# Notebook: Redesigning a Minibinder Against a Bacterial Cupin

The target is a cupin from Bacteria; the sequence may be one domain of it.

Target sequence: MEIEVRKPTPEELEKLNIKSWPIWEKEESSFDWYYDEQETCYFLEGEVEVELPDGRRIKVEKGDLAVFPQGLKCKWNIKKAVRKHYNFG
Starting binder: GSNIENMRPFSFWARVPPKKLKETEKAVKKTVREYLRELGYEVEDEDLPGINLFPKNGGLRIAVNLTEKFPLSDEELEELERRVREAAKRFQ

Folding the sequences together gives this model.
Amino acid sequence: MEIEVRKPTPEELEKLNIKSWPIWEKEESSFDWYYDEQETCYFLEGEVEVELPDGRRIKVEKGDLAVFPQGLKCKWNIKKAVRKHYNFG
Amino acid sequence: GSNIENMRPFSFWARVPPKKLKETEKAVKKTVREYLRELGYEVEDEDLPGINLFPKNGGLRIAVNLTEKFPLSDEELEELERRVREAAKRFQ
């Protein structure tokens, strides 16, 4: 079970219609999380280190598109306050 | 530290205006902290379960994830959800 992280092209952002997605914001913090459905995110601001159960750490930051698969268990370590578009499903 | 493998999540949607998200989050955190303490747990801010509120359809999806640090019975988890739902209703 893998987290996809990449810098999307402007064409990809337009095809996904990112601007229509709601905004989520969270201050510096840490919390455990479980994804009961897939989440696709586009980070407008912030930096997070996502820790996987096997000990790997994945960085997600401003300008990244990230896809968190359904069933993923992880720990979020927000290093810089996050503002992101998100879509569940 | 927390044990990710034993998470006990619940979530629900509430008709709470997204502009009241921060107020609602504070109330939910307080509710979770108070109930866990009522059950006898020592709870510090860094020990709180994952609590996230997501704007959705003119309201908020409220989601709580407990770890094994707080091994609630099924009945206790149901009561926590009931209390969190009641806390959110105050902001509708």

Everything below is computed, not measured: the structures come from a model, and so does each verdict, which rests on how favorable the model finds the interface.

## Step 1: G50E

The starting design is the first baseline. Binder residue G50 sits in a loop and lies lightly against target residues F31, D32 and W33. The swap gives this bare position a long, negatively charged side chain.

G50E is predicted to bind worse, so the baseline keeps G50. The model does not settle on a reliable placement for the variant, so no new contacts can be read. A likely reason is size: glycine has no side chain, and there may be little room for one here.

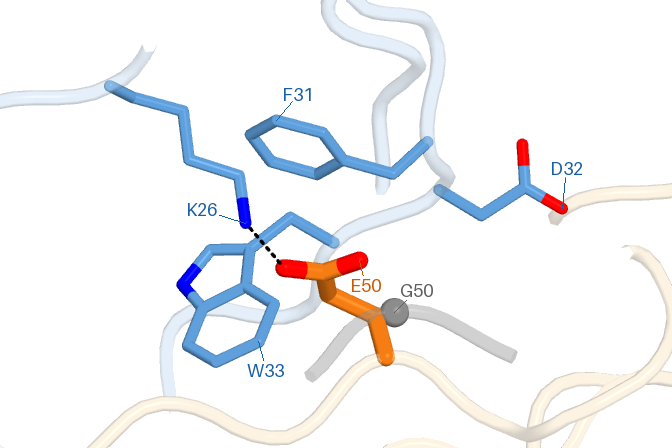
Close-up of G50E with the old side chain in gray, the new one in orange and target residues K26, F31, D32 and W33 in blue. In every panel, a dashed line is a polar contact in that particular model; the text goes by what most predictions agree on, which may be fewer bonds.

## Step 2: F54S

F54 lies on the binder's second strand. Its aromatic ring packs against W24, W33, Y86 and F88 of the target, a largely aromatic patch. The swap puts a small, polar serine there.

The modelled interface deteriorates, and F54 stays. Again the variant has no dependable pose, so the new contacts are unknown. Serine is probably too small and too polar to replace what the phenylalanine offers those aromatic neighbors.

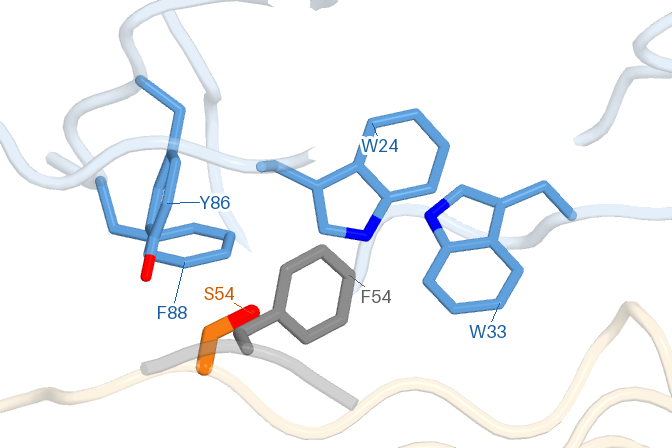
Close-up of F54S with target residues W24, W33, Y86 and F88.

## Step 3: M7K, N52Q, N65V

Three swaps come together. M7, in a loop, packs on target D32, W33 and Y34. N52, on strand 2, hydrogen-bonds to K26 and packs on F31 and W33. N65, on strand 3, packs on W33.

Predicted affinity decreases, and none of the three is kept. The variant's pose is too uncertain to show what the new side chains do. Lysine brings a charge to a position where methionine made nonpolar contact, which may hurt, but the trial cannot separate the three effects.

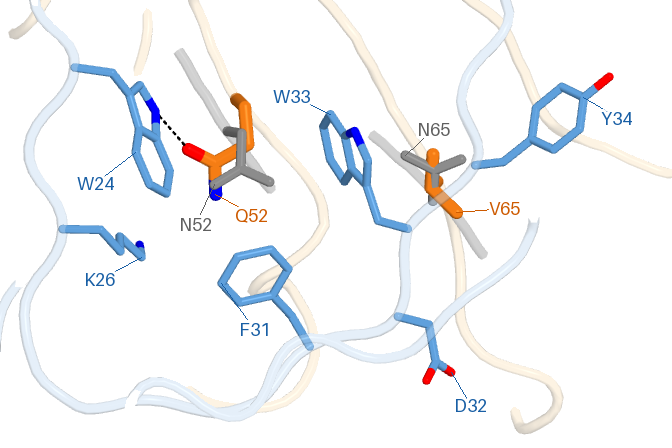
Close-up of N52Q and N65V with target residues W24, K26, F31, D32, W33 and Y34.

## Step 4: P49N

P49 is at the end of the binder's second helix, and in the baseline it makes no steady contact with the target. The swap replaces a nonpolar proline with a polar asparagine.

This variant is predicted to bind far better, and N49 is carried forward. The backbone of N49 now hydrogen-bonds to K26, while its side chain hydrogen-bonds to the backbone of S30 and packs on S29 and F31. Nearby, I4 also reaches K75, E5 reaches P53 and M7 reaches K73. Some contacts disappear: the E25 salt bridge with K26, the I51 backbone hydrogen bond to K26, and N52's packing on F31. The likely gain is that asparagine's side chain can hydrogen-bond, which proline's cannot.

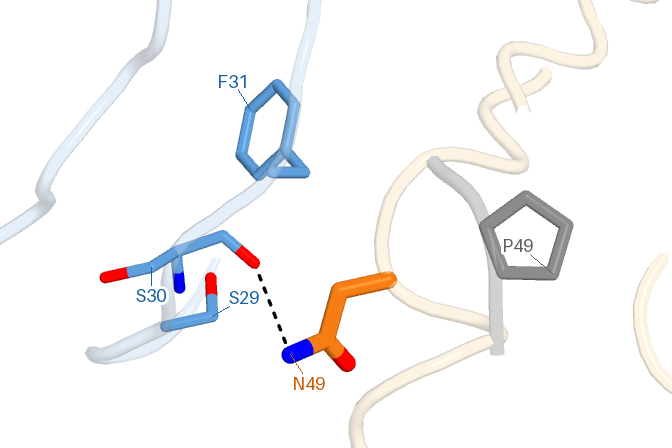
Close-up of P49N, with the old binder laid onto the new pose and target residues S29, S30 and F31.

## Step 5: N65W

In the new baseline, N65 packs on D32 and W33, and its side chain hydrogen-bonds to the backbone of Y34. The swap brings in a much larger aromatic residue.

Predicted affinity falls sharply, and N65 stays. W65 does touch D32, W33 and Y34, but the hydrogen bond to Y34 is gone. In the loop near the binder's start, I4 also loses C74 and K75, and E5 loses P53. The added aromatic surface apparently does not make up for the lost polar contact and the disturbance elsewhere.

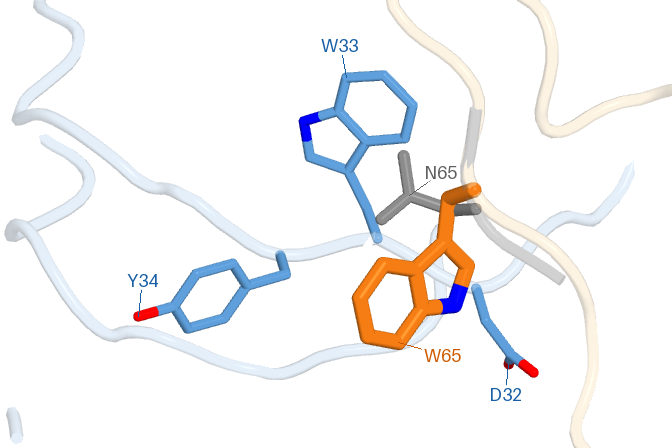
Close-up of N65W with target residues D32, W33 and Y34.

## Step 6: S2F, N52G, T67D

S2, in the loop near the binder's start, has no steady target contact in this baseline. N52 packs on W24, K26 and W33 and hydrogen-bonds to K26. T67, in another loop, packs on D32.

Together the three swaps are predicted to bind worse, and the baseline is unchanged. F2 gains packing on D32, L52, P53, C74 and K75, while I4 loses C74 and K75 and E5 loses P53. G52 keeps only a faint touch on W33. D67 sets a negative charge near the target's D32, a plausible source of repulsion, though the loss of N52's side chain could matter as much.

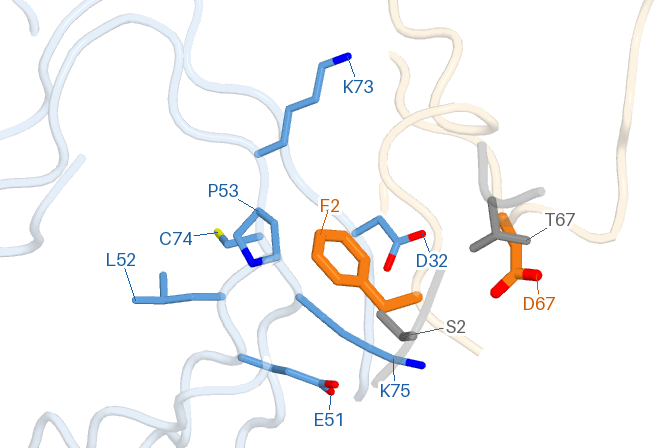
Close-up of S2F and T67D with target residues D32, E51, L52, P53, K73, C74 and K75.

## Step 7: E5Y, N52M, N65V

E5 packs on P53, makes a backbone hydrogen bond to K73 and forms a salt bridge with that same lysine. N52 and N65 hold the contacts described above, including their hydrogen bonds to K26 and to the backbone of Y34.

The modelled interface deteriorates badly, and all three original residues remain. No trustworthy pose emerges for the variant. One inference is available: tyrosine lacks the charge to pair with K73, and neither methionine nor valine has a side chain that can hydrogen-bond as asparagine does. How the loss divides among them is unknown.

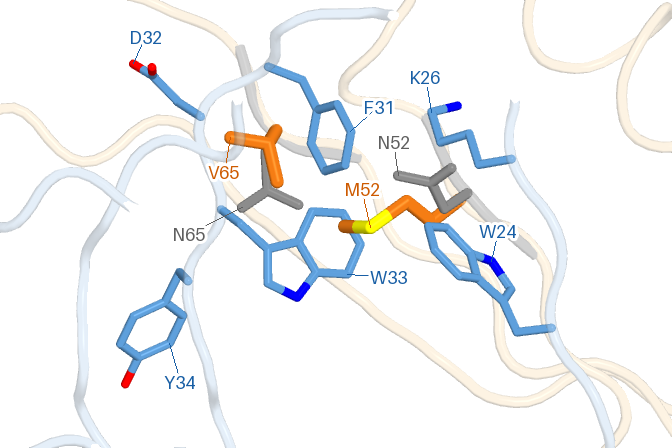
Close-up of N52M and N65V, with the variant laid onto the earlier design's pose and target residues W24, K26, F31, D32, W33 and Y34.

## Step 8: N49Q

This swap returns to the position changed in step 4. N49 has its backbone hydrogen bond to K26, its side-chain hydrogen bond to the backbone of S30, and packing on S29 and F31. Glutamine carries the same amide group on a side chain one carbon longer.

The prediction is essentially level, and the baseline keeps N49. Q49 retains the backbone bond and the packing, but exchanges the bond to S30 for a side-chain hydrogen bond to K26. One polar contact seems to stand in for the other.

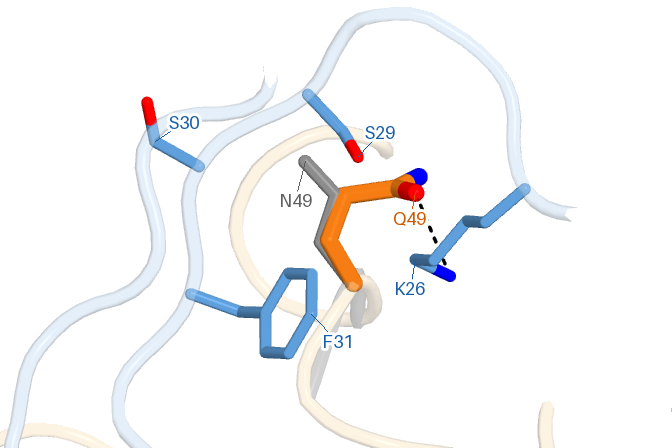
Close-up of N49Q with target residues K26, S29, S30 and F31.

## Step 9: S2P, E5Q, T67E

S2 still has no steady contact, E5 holds P53 and K73, and T67 packs on D32. The three swaps change all of these loop positions at once.

The combination is predicted to bind far worse, and nothing is carried forward. P2 and Q5 make no steady contact, E67 only grazes D32, and I4 loses K75. Glutamine has no charge with which to keep the salt bridge to K73, which may contribute, but the swaps are not tested apart.

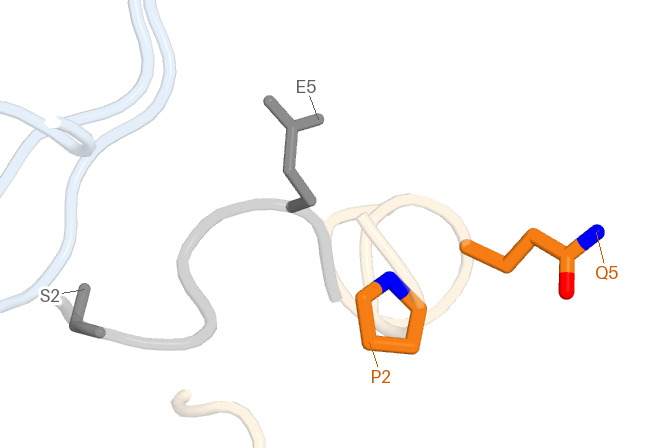
Close-up of E5Q and S2P, with the old binder laid onto the new pose and no target residue close enough to be drawn.

## Step 10: P55E

P55 is on strand 2, next to F54. Its backbone hydrogen-bonds to Y86, and its side chain has no listed contact. The swap introduces a longer, negatively charged side chain.

Predicted affinity increases, and E55 joins N49 in the baseline. The backbone bond to Y86 survives, and the new side chain packs on P22; N52 loses its packing on K26. The longer side chain probably helps by reaching P22. No salt bridge appears, so the contacts give no clear role to the charge.

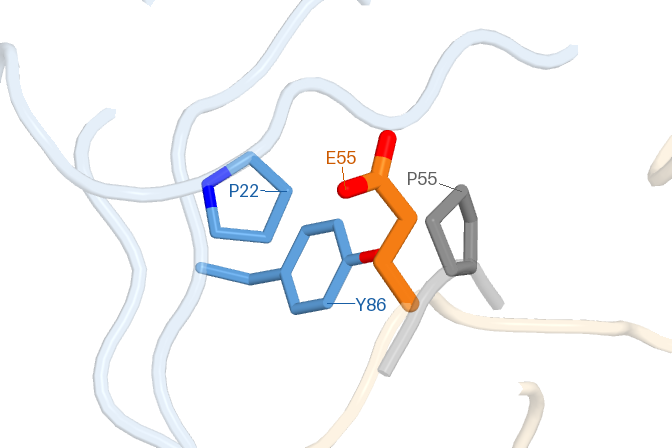
Close-up of P55E with target residues P22 and Y86.

## Step 11: G50K, N52R, F54W

G50 rests lightly near F31, D32 and W33. N52 hydrogen-bonds to K26 and packs on W33. F54 packs on W24, W33, Y86 and F88. The swaps bring in two positive charges and a larger aromatic ring.

The variant is predicted to bind far worse, and the baseline stands. Its pose is unreliable, so the new contacts are unreadable. Arginine at 52 would place a positive charge near the target's K26, a possible cost, but any of the three may be responsible.

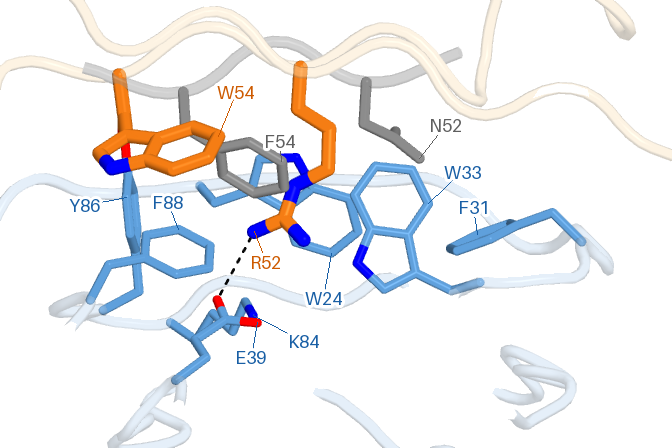
Close-up of N52R and F54W with target residues W24, F31, W33, E39, K84, Y86 and F88.

## Step 12: S2W, N49D, R61V

In this baseline S2 hydrogen-bonds to D32. N49 makes its usual contacts with K26, S29, F31 and S30. R61, on strand 3, forms a salt bridge with D36 and packs on F88.

Predicted affinity decreases, and all three swaps are dropped. W2 keeps the hydrogen bond to D32 and adds packing on D32, L52, C74 and K75. D49 keeps its backbone bond to K26 and its packing but loses the bond to S30, and V61 makes no steady contact. Valine has no charge to pair with D36, so that loss may outweigh the contacts gained at W2.

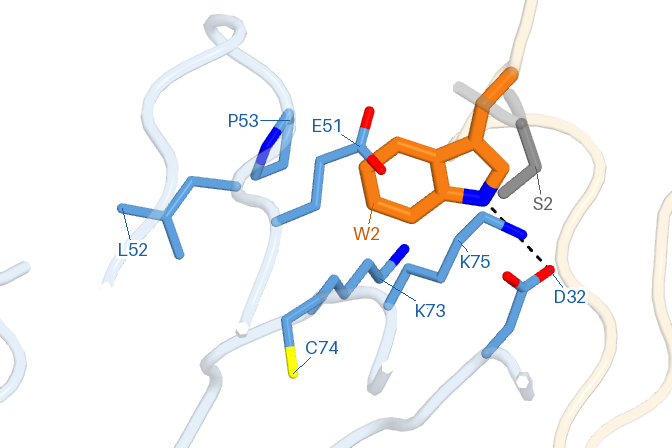
Close-up of S2W with target residues D32, E51, L52, P53, K73, C74 and K75.

## Step 13: I4R, F54M, N65Y

I4, in the loop near the binder's start, packs on D32, P53, C74 and K75. F54 fills the aromatic patch, and N65 packs on W33 while hydrogen-bonding to the backbone of Y34.

The trio is predicted to bind worse, so the baseline does not move. R4 has no steady contact. M54 still packs on W24, Y86 and F88 but not W33. Y65 packs on D32, W33 and Y34 without the hydrogen bond to Y34. Arginine's positive charge is a doubtful fit beside K73 and K75, though the other two losses could count equally.

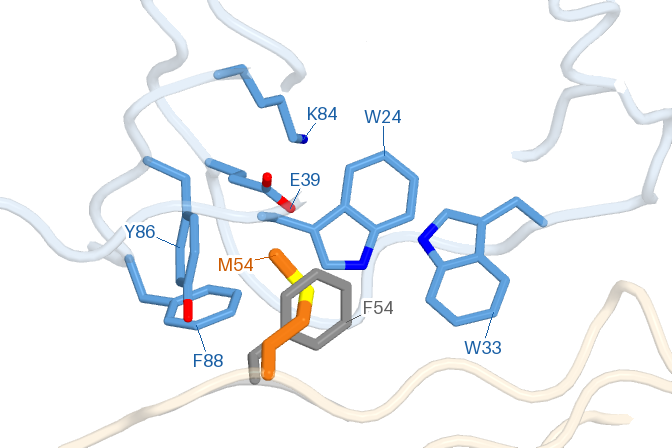
Close-up of F54M with target residues W24, W33, E39, K84, Y86 and F88.

## Step 14: I4F, S11G, F54E

I4 and F54 are as before. S11, on the binder's first strand, hydrogen-bonds to the target's D36.

The modelled interface worsens, and none of the swaps is retained. F4 spreads over D32, E51, L52, P53, K73, C74 and K75, but G11 loses the contact with D36. E54 keeps only Y86 and F88 and sits near E39. Two negative charges close together probably cost something, as may the loss of the aromatic ring.

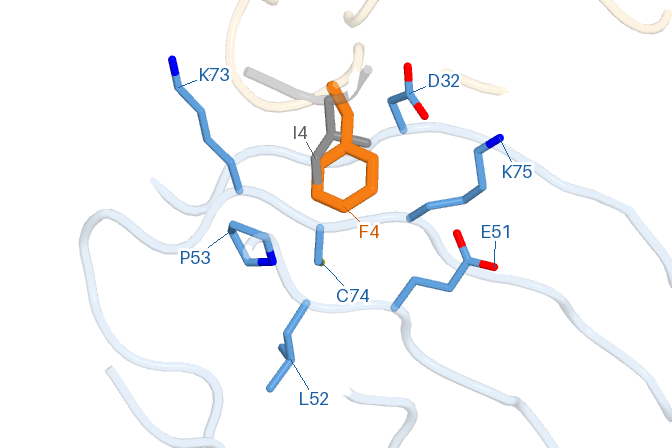
Close-up of I4F with target residues D32, E51, L52, P53, K73, C74 and K75.

## Step 15: I4F, E55P, T67S

I4 again becomes phenylalanine, position 55 returns to its original proline, and T67, which packs on D32, becomes serine. E55 had been packing on P22 while its backbone held Y86.

This set is predicted to bind far worse, and the baseline keeps I4, E55 and T67. F4 packs broadly, P55 keeps the backbone bond but loses P22, and S67 scarcely meets D32. S2 and E5 each lose a hydrogen bond, to D32 and K73. The return to proline is a reasonable suspect, given step 10, but it is not isolated here.

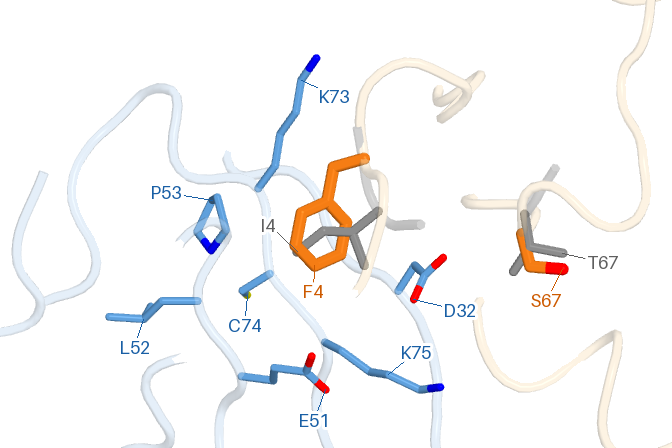
Close-up of I4F and T67S with target residues D32, E51, L52, P53, K73, C74 and K75.

## Step 16: E5L, P9E, T67S

E5 packs on P53 and holds K73 through a salt bridge and a backbone hydrogen bond. P9, on strand 1, packs on Y34, and T67 packs on D32.

The combination is predicted to bind better, and all three swaps enter the baseline. L5 keeps P53 but gives up both bonds to K73, E9 still packs on Y34, and S67 only brushes D32. I4 gains E51 and K73 but loses D32, N52 gains W24, and S2 loses its bond to D32. Nonpolar leucine suits P53, yet the contacts do not fully explain the gain or show which swap supplies it.

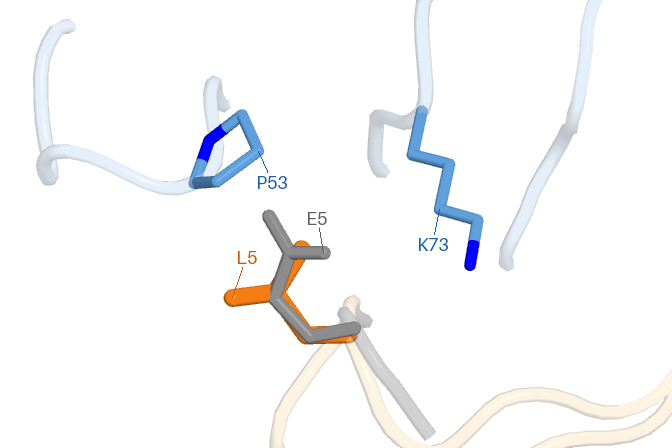
Close-up of E5L with target residues P53 and K73.

## Step 17: I4F

Here I4F is tried alone. In the current baseline, I4 packs on E51, K73, C74 and K75.

Predicted affinity is practically unchanged, and I4 stays. F4 also reaches D32, L52 and P53, and L5 picks up K73. The larger ring touches more of the target without a predicted benefit, and the contacts do not say why.

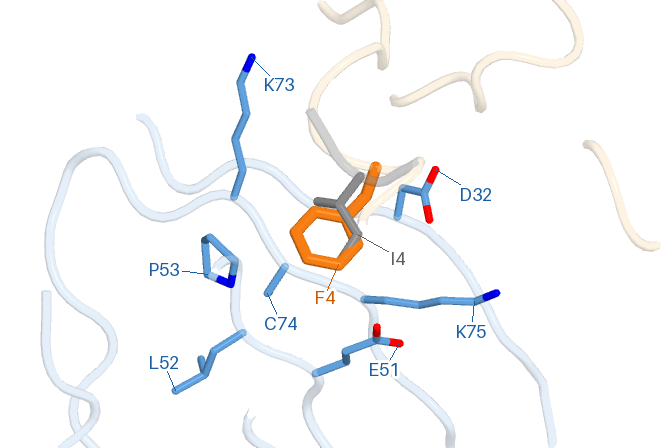
Close-up of I4F with target residues D32, E51, L52, P53, K73, C74 and K75.

## The best design

The best design is the baseline set in step 16: the starting binder with E5L, P9E, P49N, P55E and T67S. It is predicted to bind far better than the start.

Final binder: GSNILNMREFSFWARVPPKKLKETEKAVKKTVREYLRELGYEVEDEDLNGINLFEKNGGLRIAVNLSEKFPLSDEELEELERRVREAAKRFQ

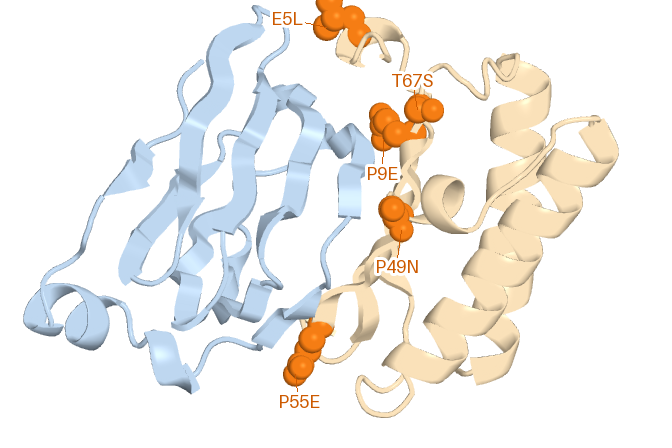
The whole final complex, with the target in pale blue, the binder in pale orange and the side chains that differ from the start as orange spheres.

## What this target wants from a binder

The predictions favor a polar side chain at position 49, where it can hydrogen-bond near K26 and S30. Replacing proline with asparagine there, on its own, brings a large predicted gain, and glutamine does about as well. Aspartate appears only in a weaker combination.

Position 54 faces W24, W33, Y86 and F88 and favors phenylalanine. Serine alone is worse, and tryptophan, methionine and glutamate all occur in losing sets. Position 65 favors asparagine, which both packs on W33 and bonds to the backbone of Y34; tryptophan alone is much worse, while valine and tyrosine fail only in company. Asparagine also looks best at 52, beside K26 and W33, although every alternative there was tested with other swaps.

At position 55, glutamate is favored over proline, probably for its reach to P22. Position 4 accepts isoleucine or phenylalanine equally well; arginine is doubtful. Leucine at 5, glutamate at 9 and serine at 67 belong to a winning set, but their separate worth is unknown.

The main things to avoid are a side chain at G50, where glutamate alone is worse and lysine sits in a losing set, and added negative charge near D32 or E39. Keeping R61 and S11 opposite D36 also seems prudent, though neither was tested alone. Finally, more contact is not always better: larger side chains at 4 and 65 touch more of the target or just as much, with no predicted gain.